Designing a nanobody against a CheX-like protein

The binder covers a mostly helical surface of a bacterial chemotaxis phosphatase CheX-like domain-containing protein, where methionines and leucines lie among charged and polar side chains. It is a nanobody, with three variable loops, CDR1 to CDR3, on a supporting framework.

Target sequence: MGNVKEILAESIFEVFERMFFIFLEPGGQAPVHDYEAAIRFDGPRRGTIRILFTRPVARLMVRNMLGLDNGAVTEQQVADCVKEAANMVSGNFLVHLDASKKFTMSLPEFSARPSPPQAGPGDALLFDFDCEAGKMRVVLEMQA

Starting binder: EVQLVESGGGLVQAGGSLRLSCVASGIDISNHPMAWYRQPPGNERDWVATILTYATFYADSVKGRFTVSRDNAKNTLYLQMNSLEPEDTATYYCWDKYDRIWGQGTLVTVSS

Predicted complex (target, then binder):
Amino acid sequence: MGNVKEILAESIFEVFERMFFIFLEPGGQAPVHDYEAAIRFDGPRRGTIRILFTRPVARLMVRNMLGLDNGAVTEQQVADCVKEAANMVSGNFLVHLDASKKFTMSLPEFSARPSPPQAGPGDALLFDFDCEAGKMRVVLEMQA
Amino acid sequence: EVQLVESGGGLVQAGGSLRLSCVASGIDISNHPMAWYRQPPGNERDWVATILTYATFYADSVKGRFTVSRDNAKNTLYLQMNSLEPEDTATYYCWDKYDRIWGQGTLVTVSS
Repeated sequence: MGNVKEILAESIFEVFERMFFIFLEPGGQAPVHDYEAAIRFDGPRRGTIRILFTRPVARLMVRNMLGLDNGAVTEQQVADCVKEAANMVSGNFLVHLDASKKFTMSLPEFSARPSPPQAGPGDALLFDFDCEAGKMRVVLEMQA
Repeated sequence: EVQLVESGGGLVQAGGSLRLSCVASGIDISNHPMAWYRQPPGNERDWVATILTYATFYADSVKGRFTVSRDNAKNTLYLQMNSLEPEDTATYYCWDKYDRIWGQGTLVTVSS
């Protein structure tokens, strides 16, 4: 899990900086997240990556991804962009975790009312991030 | 060498159609967020269309007339342009948002 933590963190920073021009810092928990995108993966290891977003972060992601100048953002655009983020983070993570292994990934799933984060077992990793626009959380659950 | 090369531009009469291609070499663009922009003569670049893994988006001025697509086996992004108008005259560029790479551009001229 130590090397896994570093690989996942690097994938998160890379994707958000390159695709969304969002600079994340380690941060505190948000009281409420507004959106979730989730991907399951299987193969040599099985697990789930959930990314949770406050609304201002999700809106900034849409503007930066689509080159929009104004703040007009639809819920469908949010869903599409946060699912894309989950897809890219998960793909980047799995390639760097073990490029010689064959992983499969589910289609990303979106929720506008994510379940509250819960205390994970010892194998779950939880990251909280701050950025200028708001807060974000990533949860990795991975089994042997 | 990493590059994006557009082709398919040219002179077409109003109401006509063109298909632009953007071929990537040195990188794999299969699942990258990609976009088309255009620069009318004497103006700034304007966003035209974006293609994500699971969605496409269009500027209001081209919606219903233009279609963005890709062929992952050919590492190629396409822009199908129908019902062309003189206002569509511009140099068209493809853009890889993940790698931050612009193509060289292809000129489209729409005559009345």

All structures and binding outcomes here come from computation, and none has been measured. Numbering is sequential along each chain and follows no antibody scheme. Each candidate is made from the running best, initially the starting binder, and compared with it.

What happens when the binder's CDR2 takes two changes, Thr53 to Arg and Tyr54 to Ser?

Prediction: Computed binding goes down sharply. Thr53 hydrogen-bonds to target Glu84 through both backbone and side chain, and Tyr54 rests against target Leu107 and Pro108. The candidate cannot be placed reliably on the target. Arginine may crowd the site and serine may leave the nonpolar patch bare, but their effects cannot be separated.

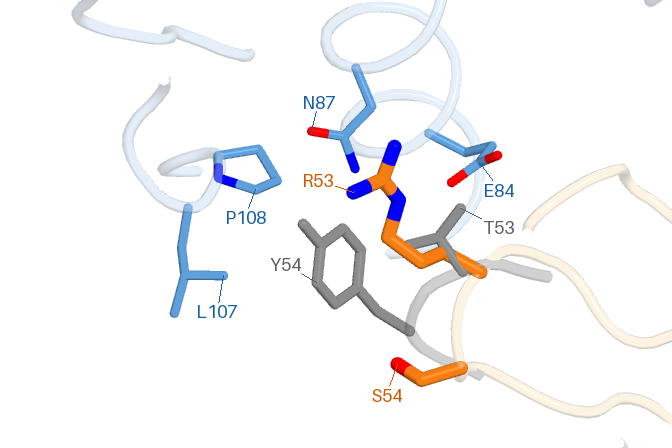
Thr53 to Arg and Tyr54 to Ser, with old side chains gray, new ones orange, and target Glu84, Leu107 and Pro108 blue. In every panel, a dashed line is a polar contact in that particular model; the text follows the consensus of the predictions, so the two can differ.

How does changing binder Tyr98 to Lys, in CDR3, affect the design?

Prediction: The change is computed to be unfavorable. Tyr98 lies against target Arg18, Met19 and Met88, hydrogen-bonding to Glu14 and, through its backbone, to Arg18. No dependable complex emerges with lysine, which probably cannot replace the ring's broad surface.

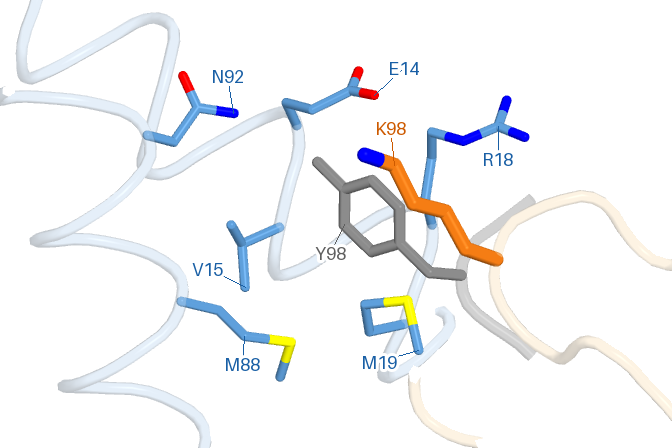
Tyr98 to Lys, beside target Glu14, Arg18, Met19 and Met88.

What about binder Tyr98 to Arg?

Prediction: Computed binding goes down, so the starting binder remains the running best. Arginine could in principle pair with target Glu14, but its contacts are uncertain. A positive charge may sit poorly near the target's Arg18 and methionines.

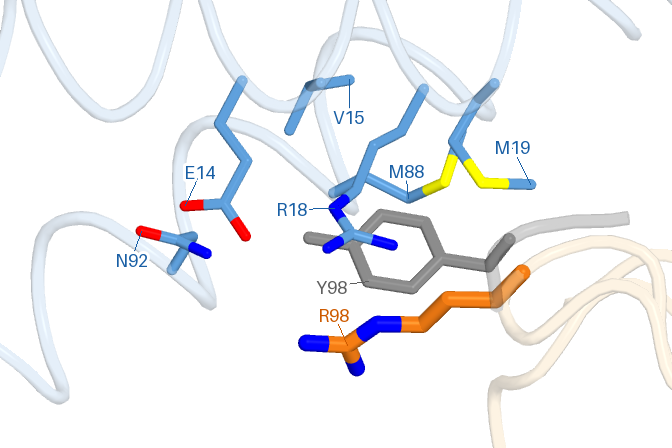
Tyr98 to Arg, beside target Glu14, Arg18, Met19 and Met88.

What follows from changing binder Pro33 to Leu in CDR1 and Thr50 to Asp in CDR2?

Prediction: The pair is predicted to be damaging. Pro33 touches target Met19 and Met65, while Thr50 touches target Leu66. The new arrangement is unresolved. Burying a charge against leucine could be costly, as could losing proline's rigidity.

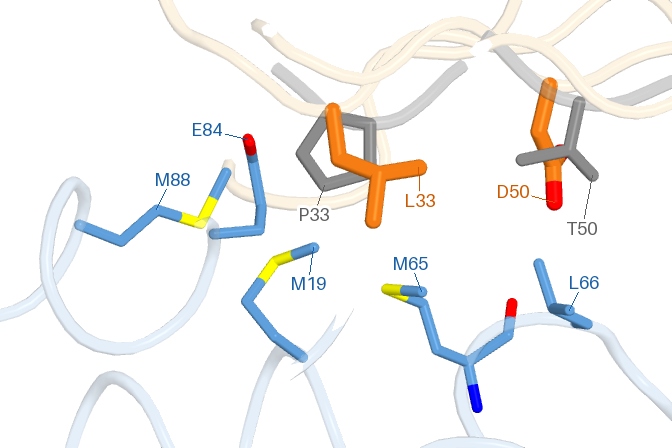
Pro33 to Leu and Thr50 to Asp, near target Met19, Met65 and Leu66.

How does binder Tyr98 to Trp fare?

Prediction: Computed binding goes up, and this candidate becomes the running best. Tryptophan gives up the hydrogen bond to target Glu14 but keeps the backbone bond to Arg18. It fits against Glu14 and Val15 as well as Arg18, Met19 and Met88, suggesting that broad coverage matters more here than the hydroxyl. Binder framework residue Trp47 also gains contact with target Leu68.

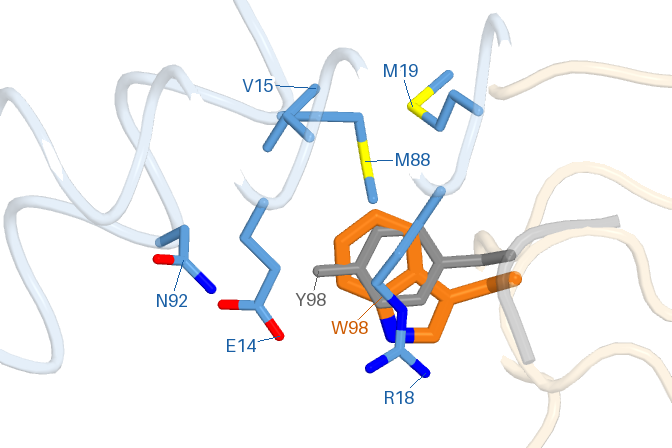
Tyr98 to Trp, among target Glu14, Val15, Arg18, Met19 and Met88.

With Trp98 kept, what is the effect of binder Asp28 to Thr in CDR1 and Phe57 to Leu in CDR2?

Prediction: The pair is computed to be strongly favorable, and both changes carry forward. Neither residue at position 28 makes lasting contact with the target, and Leu57 meets the same target residues as phenylalanine: Leu66, Gln77 and Asp80. Elsewhere, binder Tyr37 gains a hydrogen bond to the backbone of target Leu66, and binder Leu52 reaches target Asp80. The smaller leucine may let the surfaces settle closer, though removing a negative charge at position 28 could also help against this acidic site.

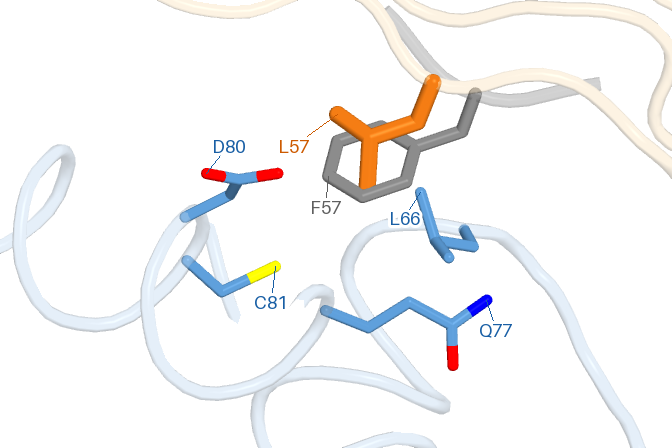
Phe57 to Leu, beside target Leu66, Gln77 and Asp80.

What if binder Pro33 and Tyr54 both change to Met?

Prediction: Computed binding drops steeply. Met33 keeps proline's contact with target Met19 and adds Met65. Met54 stays on target Leu107 and Pro108 but loses Asn87, which tyrosine reaches in the running best. Binder Leu57 and Arg100 also lose touch with target Gln77 and Phe21, respectively. Replacing two rings with flexible chains may loosen the wider interface.

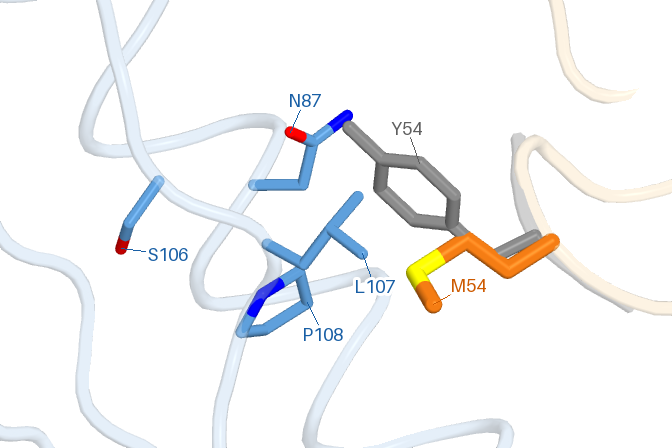
Tyr54 to Met, near target Asn87, Leu107 and Pro108.

How does the binder respond to Tyr54 to Arg together with Leu57 to Val?

Prediction: The combination is predicted to be severely damaging. With no trustworthy placement, its contacts are unknown. Arginine may suit target Leu107 and Pro108 less well than an aromatic ring, and valine may be too short to replace leucine against target Leu66, Gln77 and Asp80.

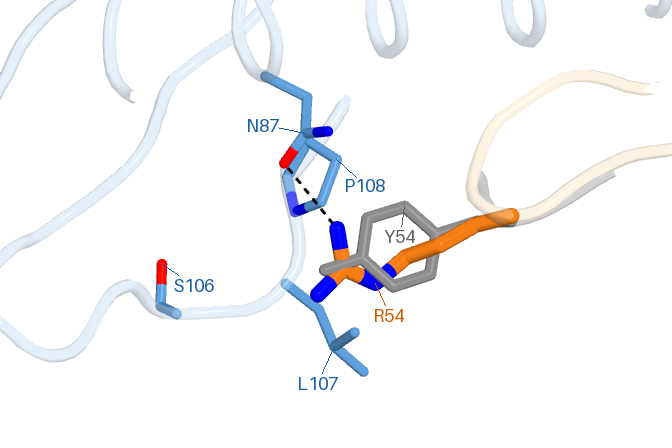
Tyr54 to Arg, near target Asn87, Leu107 and Pro108.

In the binder's CDR3, what do Lys97 to Arg and Trp98 to Phe do?

Prediction: They are computed to be unfavorable. Arg97 keeps lysine's hydrogen bond to the backbone of target Asn64, adds one to that of Met19, and leans on Met19 instead of Met65. Phe98 retains tryptophan's partners, and binder Asp99 gains a salt bridge with target Arg18. These contacts do not explain the decline, though the smaller ring may fill its site less fully.

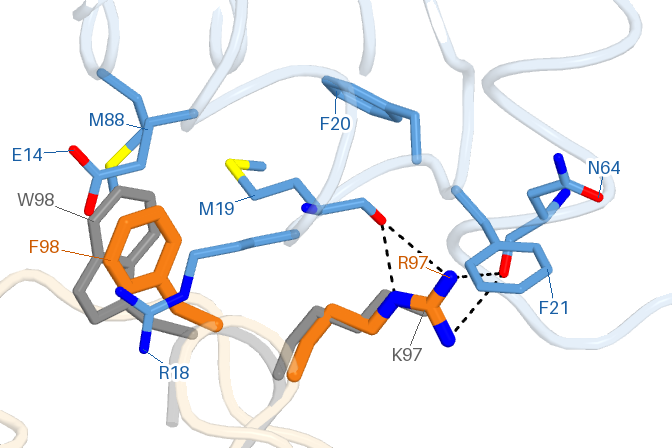
Lys97 to Arg and Trp98 to Phe, with target Arg18, Met19, Asn64 and Met88.

What comes of binder Tyr54 to Phe with Lys97 to Gln?

Prediction: The pair is predicted to be advantageous and joins the running best. Phe54 keeps the contacts with target Asn87, Leu107 and Pro108, so the hydroxyl seems dispensable. Gln97 trades lysine's contacts with target Asn64 and Met65 for Met19, lying against it and hydrogen-bonding to its backbone. A neutral amide may be easier to bury than a charge, but either change could supply the gain.

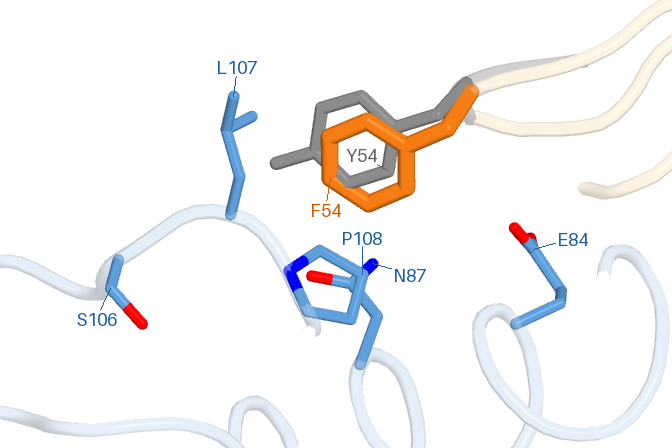
Tyr54 to Phe, near target Asn87, Leu107 and Pro108.

Where does binder Ala55 to Ser, in CDR2, leave the design?

Prediction: Computed binding is about the same, and the running best keeps alanine. Both small side chains touch target Asp80, and the hydroxyl adds no hydrogen bond to the target.

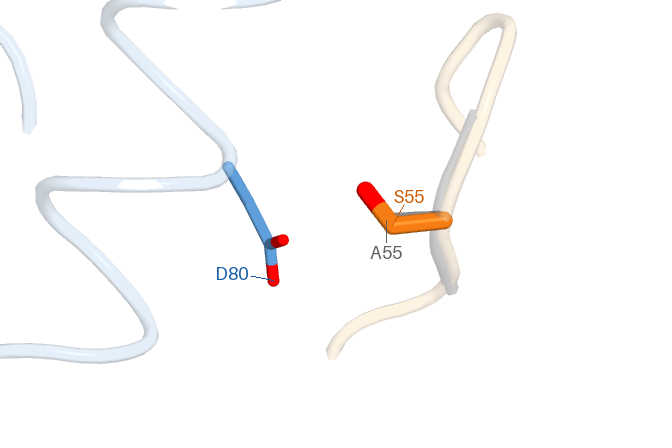
Ala55 to Ser, beside target Asp80.

What happens with binder Thr50 to Tyr and Gln97 to Trp?

Prediction: Computed binding goes far down. Position 50 leaves target Leu66 for Met19. Trp97 loses glutamine's bond to the Met19 backbone, lies against target Arg18, Met19 and Met88, and bonds through its own backbone to Asn92. The whole binder shifts: its Pro33 gains target Met88, while its Leu52 loses target Met65 and Asp80. The added bulk plausibly pushes it out of a better fit.

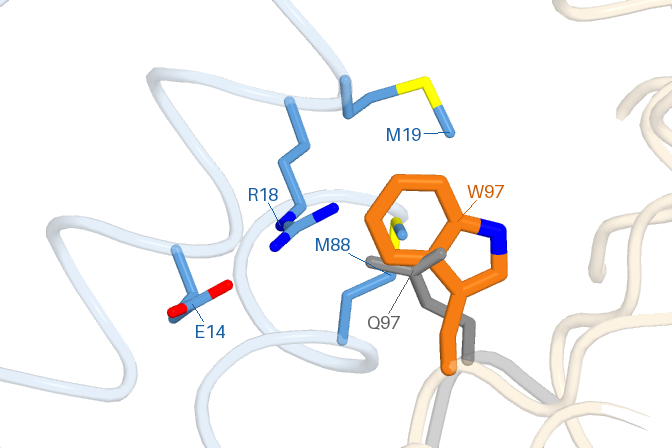
Gln97 to Trp in an overlay of the two binders, with target Arg18, Met19 and Met88.

How do binder Thr53 to Ala and Ala55 to Ile fare together?

Prediction: They are computed to be highly unfavorable, and the bound arrangement is uncertain. Alanine cannot make threonine's side-chain hydrogen bond to target Glu84, and isoleucine may crowd target Asp80. Either or both could be responsible.

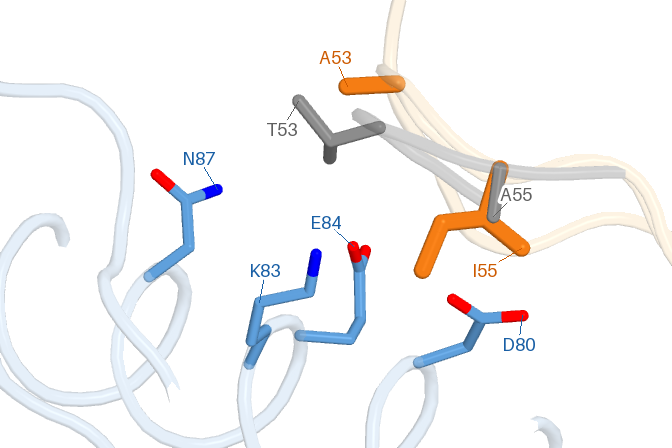
Thr53 to Ala and Ala55 to Ile, overlaid on the running best near target Asp80 and Glu84.

What is the result of binder Pro33 to Asp with Trp98 to Phe?

Prediction: Computed binding falls a long way, with no reliable complex to inspect. Aspartate would put a charge where proline meets target Met19, and phenylalanine offers less surface to target Met19 and Met88. Both candidates containing Phe98 do worse, but neither tests it alone.

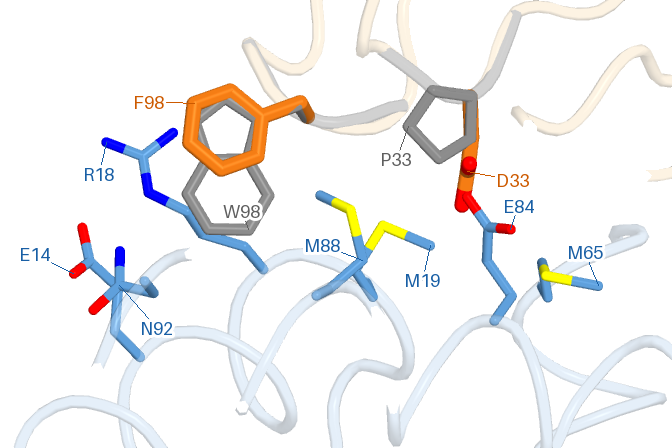
Pro33 to Asp and Trp98 to Phe, overlaid on the running best near target Arg18, Met19, Met65 and Met88.

What does changing binder Thr53 to Ser do?

Prediction: Serine is predicted to be tolerated, with no clear gain, so threonine stays. It preserves the backbone and side-chain hydrogen bonds to target Glu84 and adds one to Asn87. The shared hydroxyl appears to matter more than threonine's methyl group.

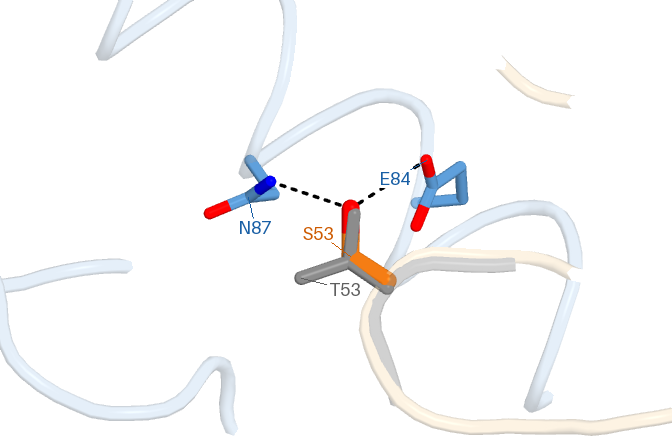
Thr53 to Ser, beside target Glu84 and Asn87.

The best design overall carries Asp28 to Thr, Tyr54 to Phe, Phe57 to Leu, Lys97 to Gln and Tyr98 to Trp. Its computed binding is far better than the starting binder's, and its interface is modelled with confidence.

Final binder: EVQLVESGGGLVQAGGSLRLSCVASGITISNHPMAWYRQPPGNERDWVATILTFATLYADSVKGRFTVSRDNAKNTLYLQMNSLEPEDTATYYCWDQWDRIWGQGTLVTVSS

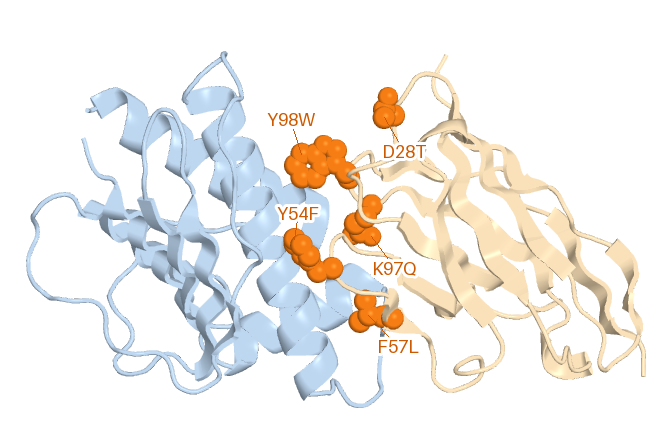
The final complex, with the target pale blue, the binder pale orange and the side chains that differ from the start as orange spheres.

For this target, the predictions favor a large aromatic at binder position 98, best filled by tryptophan against target Val15, Arg18, Met19 and Met88. They also favor an aromatic ring at 54 over target Leu107 and Pro108, and a small hydroxyl side chain at 53 for target Glu84. Alanine or serine suits position 55. Binder Thr28, Phe54, Leu57 and Gln97 are favored as members of pairs, with their separate contributions unknown. Binder Pro33, Tyr37, Trp47, Thr50 and Leu52 complete the fit around target Met19, Met65 and Leu66.

The predictions argue against a positive charge at binder position 98. On the less direct evidence of paired changes, they also discourage replacing Pro33, losing the ring at 54 or the hydroxyl at 53, putting a charge at 50, and adding much bulk at 50, 55 or 97.